Mutating a nanobody against CutA

A tryptophan in the C-terminal tail of the target was the landmark of this site, which also took in nearby loops and helical surfaces rich in acidic side chains. The target was the divalent-cation tolerance protein CutA from Thermoplasmata, and the binder was a nanobody.

Target sequence: MGHIIVLCTGSEGEATRIAKTLVEEHFVACANVIDAESFFWWNGHVQEEKEKLLIMKTREDVWDNLRDRIKELHSYELPEIIAVPVKYGLEDYLRWIEDMVGEKWKS

Starting nanobody: QVQLVESGGALVQPGGSLRLSCAASGFTVRDAYSRWYRQAPGKEREWVAGMFKYTDSTSYEDSVKGRFTISRDDARNTVYLQMNSLKPEDTAVYYCNVIDGGIYWGQGTQVTVSS

Co-folded model of the target and the binder:
């Protein structure tokens, strides 16, 4: 069972709403919301934006579902949504992530 | 030409059961994130249950967990919501919804729980 950290940026109110929704709907076990100052190229200029960074922990096998749900919730054009694998973690914590993300479907 | 058609809504007594169906065409339900929403009169639409694509995982809103079960029949390209131990507060229009390249909604089916 693979685990990932997913990073996503948004405005203050949007980031909080997305974080709450994803935890409530069991896409992620945990979502941290922290302050961010972003610098990036846009229309030939470096932009400076104050926003929030979501740091989310979940199972790797729900990545496609999580990505699509974030795109639906985000005020959309090109939202920052990237994932990195968790190489190491406390075993009980990783199990907790697995327990919090969905239930096995019984056919 | 994505289409979702819900059925199965009815008037039922408290404690009863219903199974809602969402027949899909224009895409394969196995490859989509499928979910049920409901909207009671005068309230905002709320998420009820979801079925993740590509995995055997489902999720439920707290108030329905243990009573409702989302499932799928790949041969019939249909998603179900089995609702047991129904309560008056479950009264709502239930909507099937999928995410598959776009977001698609059904027309809704009325569930009324009343003695």
């Amino acid at each position: 069972m693979g685990h990932i950290i997913v990073l996503c940026t948004g405005s203050e109110g949007e980031a909080t709403r997305i974080a709450k929704t994803l935890v409530e709907e069991h896409f992620v076990a945990c979502a941290n919301v922290i302050d961010a100052e972003s610098f990036f190229w846009w229309n030939g200029h470096v932009q400076e934006e104050k926003e929030k960074l979501l740091i989310m922990k979940t199972r790797e096998d729900v990545w496609d579902n999580l990505r699509d749900r974030i795109k639906e919730l985000h005020s959309y054009e090109l939202p920052e949504i990237i994932a990195v694998p968790v190489k190491y973690g406390l075993e009980d914590y990783l199990r907790w992530i697995e327990d919090m993300v969905g239930e096995k479907w019984k056919s | 030409q994505v289409q979702l058609v819900e059925s199965g809504g009815a008037l039922v007594q408290p404690g009863g059961s219903l199974r809602l169906s969402c027949a899909a065409s224009g895409f394969t339900v196995r490859d989509a994130y499928s979910r049920w929403y409901r909207q009671a009169p005068g309230k905002e639409r709320e998420w009820v249950a979801g079925m993740f694509k590509y995995t055997d995982s489902t999720s439920y809103e707290d108030s329905v967990k243990g009573r409702f079960t989302i499932s799928r029949d790949d041969a019939r390209n249909t998603v179900y919501l089995q609702m047991n131990s129904l309560k008056p507060e479950d009264t709502a229009v239930y909507y099937c919804n999928v995410i598959d390249g776009g977001i698609y909604w059904g027309q809704g089916t009325q569930v009324t729980v009343s003695s």

All structures and binding outcomes were computational predictions, and none was measured. Numbering runs sequentially along each chain, without an antibody scheme.

In the starting model, the nanobody's CDR2 lay along the tail, making backbone hydrogen bonds to that tryptophan, Trp105, and to Glu103. CDR1 reached the target's Phe27 and Glu72. Each variant was compared with the parent sequence, meaning the best design up to that point.

The first variant was T58Y+I103K. In CDR2, Thr58 had shared a backbone hydrogen bond with the target's Glu103 and rested against Trp105, while Ile103 in CDR3 had touched the target's Glu72. The pair was predicted to strengthen binding and became the parent sequence. Tyr58 kept both interactions, and the binder's Lys103 found no steady partner. In the framework, Tyr37 gained a hydrogen bond to the target's Arg69, while Ser71 and Arg72 lost touch with Trp105. An aromatic ring may suit the neighboring indole, but neither mutation could be credited alone.

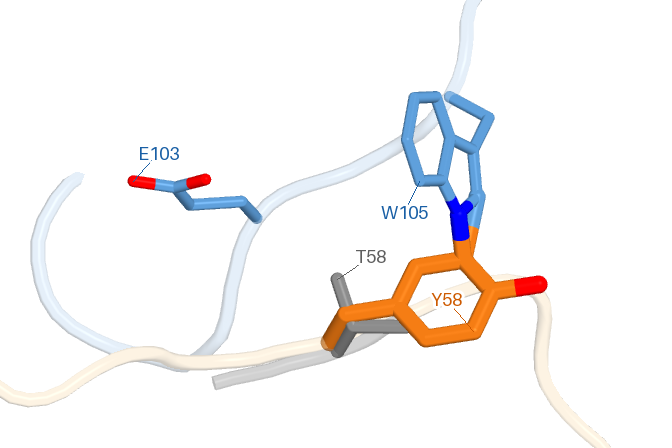
T58Y beside the target's Glu103 and Trp105, with the old side chain gray, the new one orange and target residues blue. Only one of the repeated predictions is pictured each time, with dashes for its possible hydrogen bonds; the text goes by what most predictions agree on, which may be fewer bonds.

Y33L+R35W+S59K altered CDR1 and CDR2 together. Tyr33 had hydrogen-bonded to the target's Glu25 and lain against Phe27 and Arg69. Arg35 had formed a salt bridge with the target's Glu72, close to the like charge of Arg69, and Ser59 had bonded to the target's Glu25 backbone beside His26. The calculation strongly disfavored this variant, and no reliable complex emerged. Losing several polar interactions at once was a plausible cause.

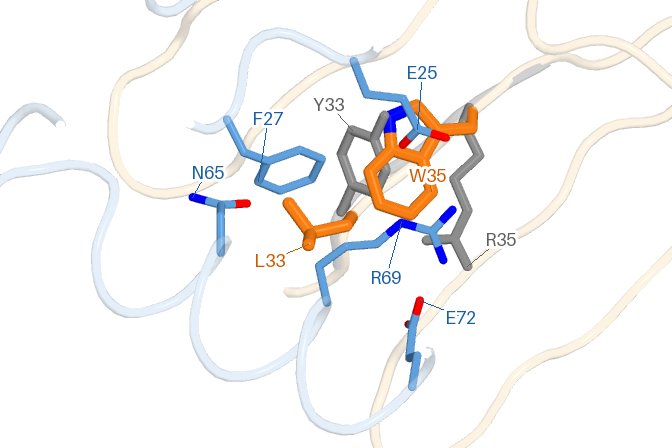
Y33L and R35W laid onto the parent's pose, near the target's Glu25, Phe27, Arg69 and Glu72.

R35H+K53Q+S57A replaced Arg35 along with two CDR2 residues. Lys53 had lain against the target's Asp64 and Asn65 and paired with Asp68, and Ser57 had hydrogen-bonded to the target's Arg59. The variant was far inferior by the score and could not be placed with confidence. Histidine and glutamine are shorter and largely uncharged, so the salt bridges to this acidic helix would probably have been lost.

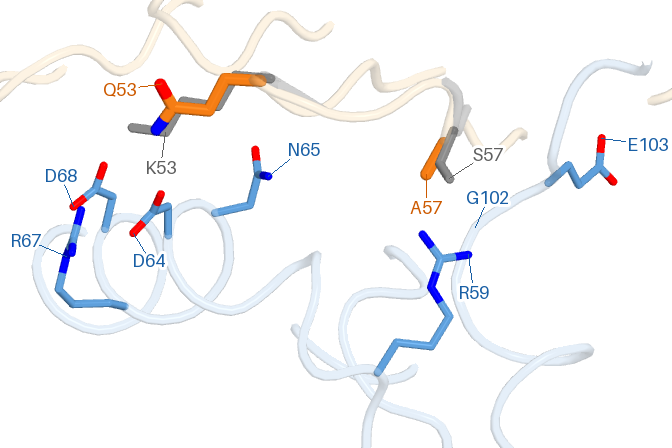
K53Q and S57A superimposed on the parent's pose, with the target's Arg59, Asp64, Asn65 and Asp68.

In R35Q+Y58W, the residues replaced were the arginine paired with the target's Glu72 and the tyrosine resting on its Trp105. Binding was predicted to weaken greatly, and the binder's position became uncertain. Glutamine cannot supply the charge for a salt bridge, and a second indole might have crowded the tail.

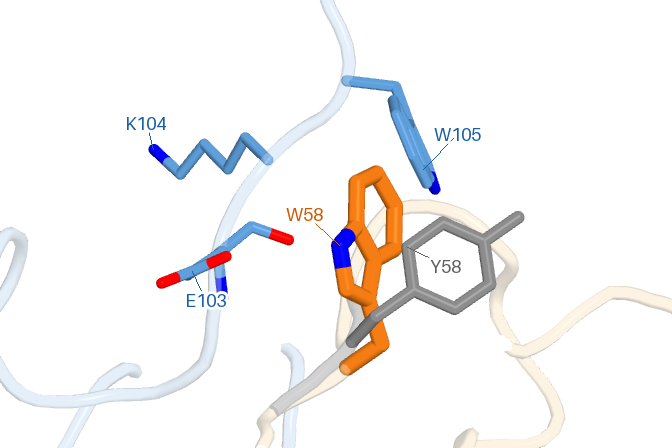
Y58W on the parent's pose, beside the target's Glu103, Lys104 and Trp105.

Y54W+Y58V exchanged two CDR2 tyrosines. Tyr54 had only grazed the target's Asp64, whereas Tyr58 had sat against the tail. This pair underperformed badly in silico and gave no dependable model of the complex. The contacts did not reveal which mutation was responsible.

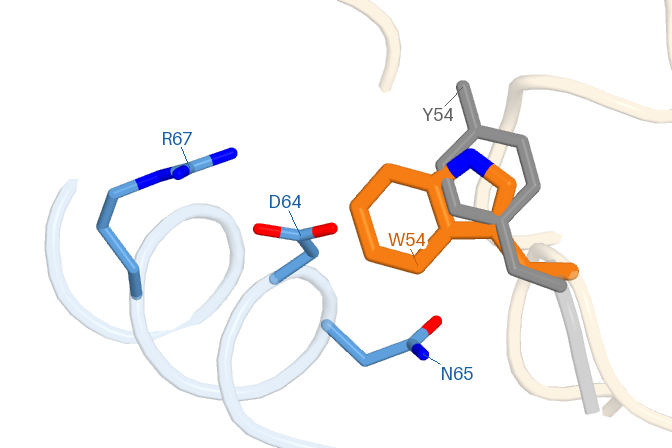
Y54W overlaid on the parent's pose, near the target's Asp64, Asn65 and Arg67.

Y33H+F52N+S59Q involved both rings that touched the target's Phe27: Tyr33, and Phe52 of CDR2, which also met the target's Val62 and Asn65. Ser59 had been bonded to the target's Glu25 backbone. The combination was predicted to be highly deleterious, with no trustworthy binding mode. Smaller polar side chains would likely have covered the nonpolar patch poorly, although the change at 59 may have contributed.

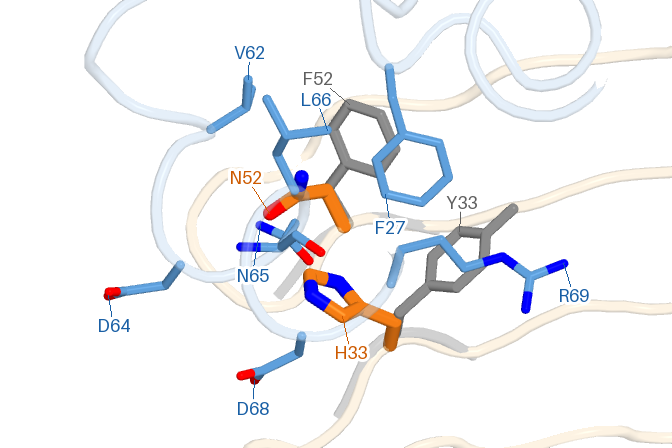
F52N and Y33H laid onto the parent's pose, around the target's Phe27, Val62, Asn65 and Arg69.

D56Y was a single mutation in CDR2, where Asp56 had made a main-chain hydrogen bond with the target's Trp105. By the score it fell far below the parent, and no convincing pose was found. Tyrosine could in principle make the same bond, so the contact alone did not explain this. Aspartate often supports tight turns, and may have helped shape the loop.

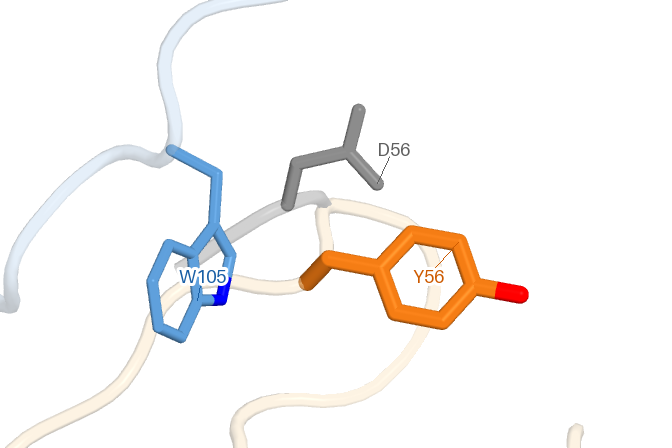
D56Y on the parent's pose, next to the target's Trp105.

F52L+Y58T+K103T changed the phenylalanine on the target's Phe27 and Val62, returned the tyrosine by Trp105 to threonine, and replaced a CDR3 lysine that had no steady contact. It was heavily disfavored by the calculation, which left the complex unresolved. Since threonine at 58 had been compatible with the starting pose, suspicion fell more on the lost ring at 52, though that mutation was not isolated.

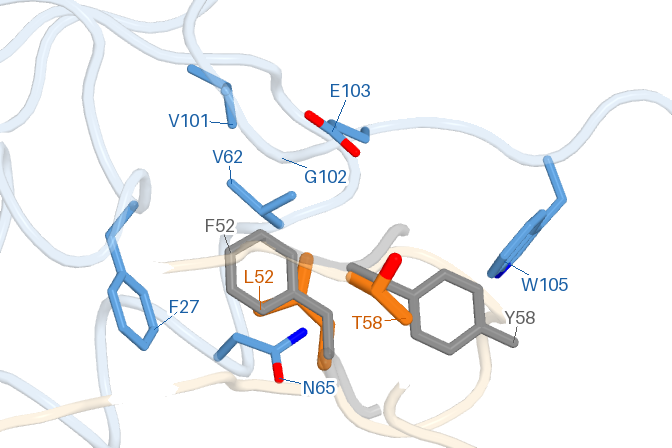
F52L and Y58T superimposed on the parent's pose, with the target's Phe27, Val62, Glu103 and Trp105.

Y54L+T55S+G101P addressed the rim of the interface. Tyr54 had brushed the target's Asp64, Thr55 had hydrogen-bonded to its Asp61, and Gly101 in CDR3 had just reached its Glu72. Much weaker binding was predicted, without a well-defined pose. Such light contacts hardly accounted for that, but proline in place of glycine could have distorted CDR3.

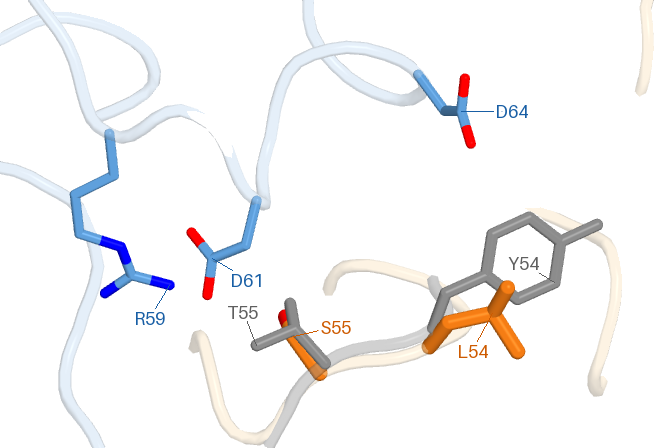
T55S and Y54L overlaid on the parent's pose, near the target's Arg59, Asp61 and Asp64.

S57Y replaced only the serine that had hydrogen-bonded to the target's Arg59. It underperformed by a wide margin in silico, and the binder could not be reliably positioned. A broad, rigid ring may not have fitted between that arginine and the tail.

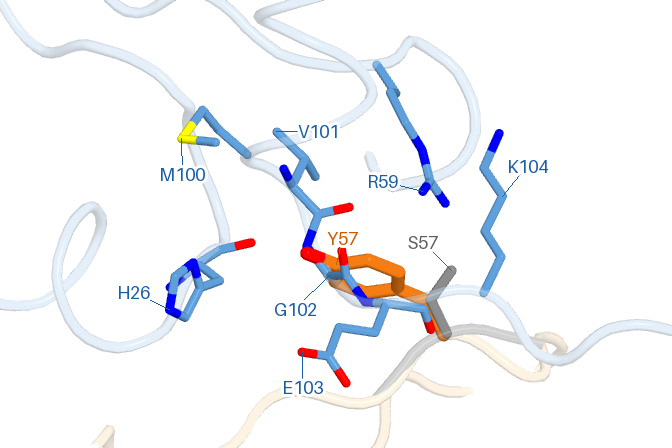
S57Y laid onto the parent's pose, among the target's Arg59, Val101, Gly102, Glu103 and Lys104.

Y58L exchanged the ring lying against the target's Trp105 for an aliphatic side chain. The mutation was predicted to be severely deleterious, again with no credible complex. Loss of the ring was not a sufficient explanation, given that threonine had been accommodated here. Leucine's particular shape might have disturbed the backbone pairing with the target's Glu103.

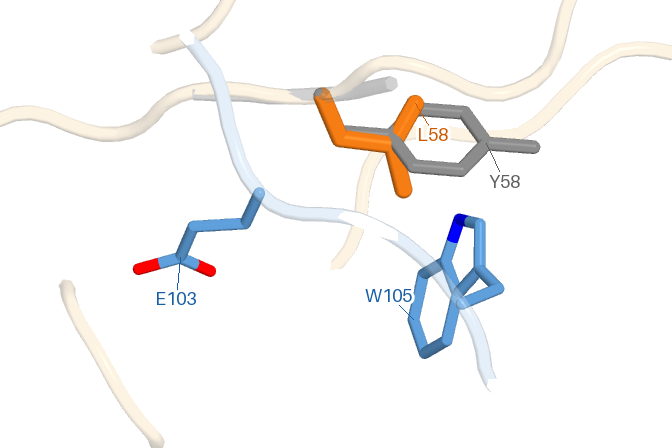
Y58L on the parent's pose, beside the target's Glu103 and Trp105.

F52R+S57L+G101F altered the ring on the target's Phe27 and Val62, the serine bonded to its Arg59, and the glycine near its Glu72. The result was markedly inferior by the score, and its pose was uncertain. Arginine would have brought a charge onto a largely nonpolar patch, but either of the other mutations could also have interfered.

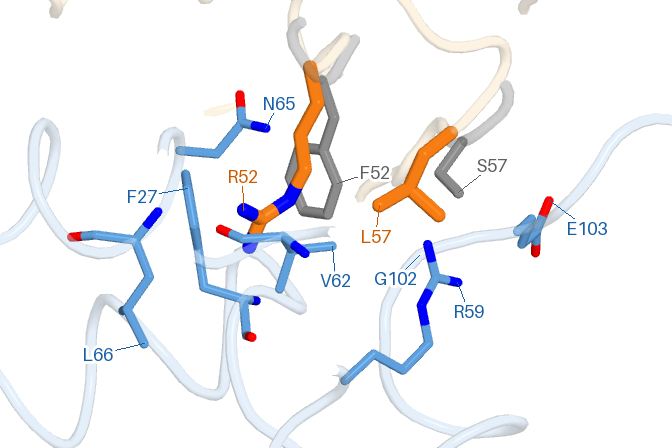
F52R and S57L superimposed on the parent's pose, with the target's Phe27, Arg59, Val62 and Asn65.

S57M again changed only the serine hydrogen-bonded to the target's Arg59. The calculation favored it, and it was carried forward as the parent sequence. Met57 gave up the hydrogen bond and instead lay against the target's Arg59, Glu103 and Lys104. Methionine is unbranched and flexible, so it could probably settle along the aliphatic parts of these charged residues where tyrosine could not.

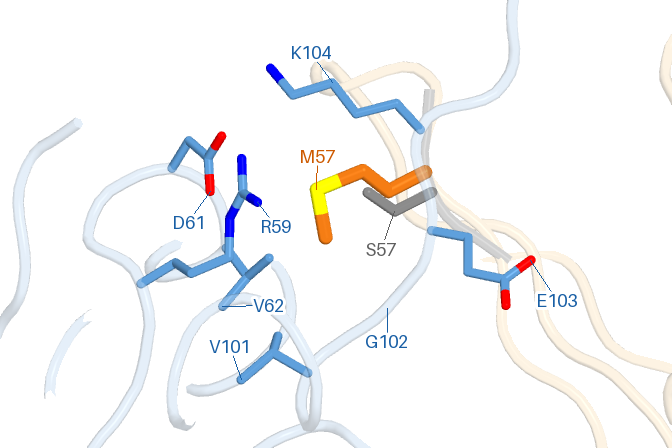
S57M among the target's Arg59, Gly102, Glu103 and Lys104.

S34T+Y58G+I99L touched all three CDRs. Ser34 had made no steady contact. Tyr58 by now lay along the target's Glu103, Lys104 and Trp105, bonding to the backbones of Glu103 and Lys104, and Ile99 rested on the target's Asp68, Arg69 and Glu72. This variant outperformed the parent in silico and replaced it. Thr34 stayed clear of the target, Leu99 kept the same partners, and Gly58 retained only the backbone bond to Glu103. Elsewhere, Asp56 added a hydrogen bond with the target's Trp105, Tyr60 gained one with its His26, and Ser71 regained contact with Trp105. Removing the ring may have let the tail settle closer, although the three mutations were not separated.

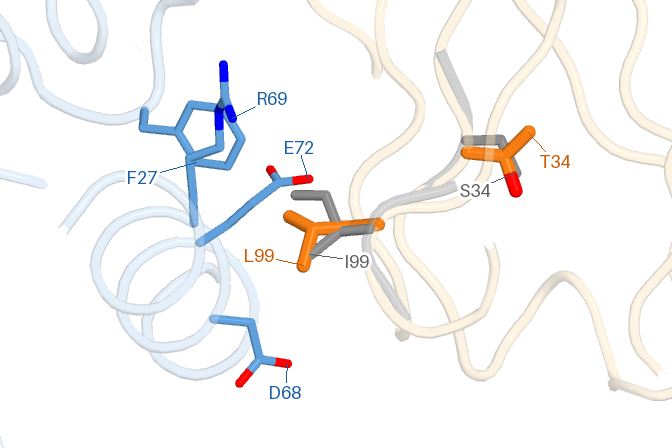
I99L and S34T, with the target's Phe27, Asp68, Arg69 and Glu72.

R35N+G58F replaced the arginine paired with the target's Glu72 and the glycine bonded to its Glu103. The pair was predicted to weaken binding sharply and yielded no reliable pose. Because the similar tyrosine had been accommodated at 58, the lost salt bridge was the likelier cause, though this remained an inference.

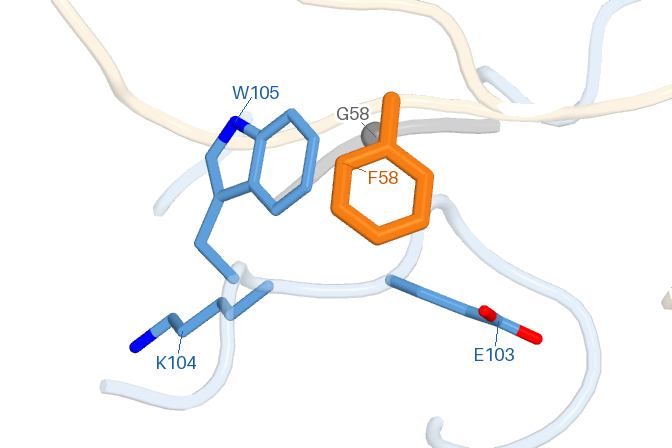
G58F beside the target's Glu103, Lys104 and Trp105.

D56G+M57A trimmed two neighbors in CDR2. Asp56 had hydrogen-bonded with the target's Trp105 and touched Lys106, and Met57 had lain against the target's Arg59 and Gly102 through Lys104. The variant was strongly disfavored by the calculation. A complex was still modelled, but Gly56 and Ala57 only skimmed the tail, and the binder's Met51 and Ser71 lost contact with Trp105. Less packing and a more flexible loop probably loosened the hold on the tail.

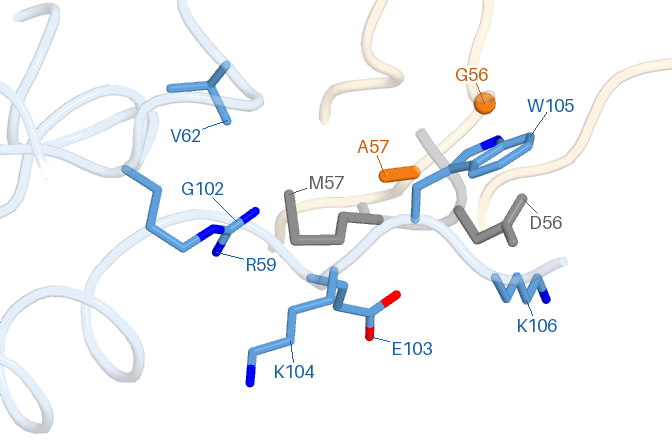
M57A and D56G, with the target's Arg59, Glu103, Lys104, Trp105 and Lys106.

The best design was therefore the parent produced by S34T+Y58G+I99L, which differed from the start by S34T+S57M+T58G+I99L+I103K. It was far superior to the starting nanobody by the score, and its interface was predicted with confidence.

Final nanobody: QVQLVESGGALVQPGGSLRLSCAASGFTVRDAYTRWYRQAPGKEREWVAGMFKYTDMGSYEDSVKGRFTISRDDARNTVYLQMNSLKPEDTAVYYCNVLDGGKYWGQGTQVTVSS

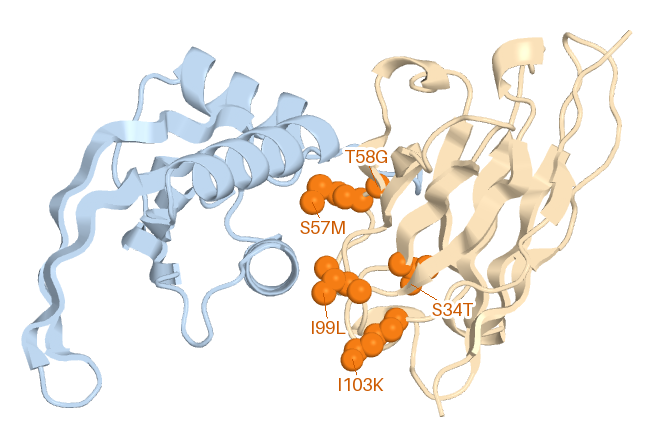
The final complex, with the target pale blue, the binder pale orange and side chains that differ from the start shown as orange spheres.

The predictions favored a binder whose CDR2 paired with the target's tail, through backbone bonds from position 56 to Trp105 and from 58 to Glu103, with Met51 and the nearby framework against the tryptophan. The clearest preferences, from single mutations, were flexible methionine at 57, aspartate over tyrosine at 56, and tyrosine over leucine at 58. The best design had glycine at 58, so that position appeared to need its backbone bond more than a large side chain.

Away from the tail, the evidence came only from combined mutations. It pointed to aromatic rings at binder positions 33 and 52 over the target's Phe27, and to Arg35 and Lys53 as positive partners for the target's Glu72 and Asp68. The best design also kept a small hydrogen-bonding serine at 59 and an aliphatic side chain at 99 against the helix. The calculations argued against tyrosine at 56 or 57, leucine at 58, trimming 56 and 57 together, and any combination that removed Arg35 or Phe52.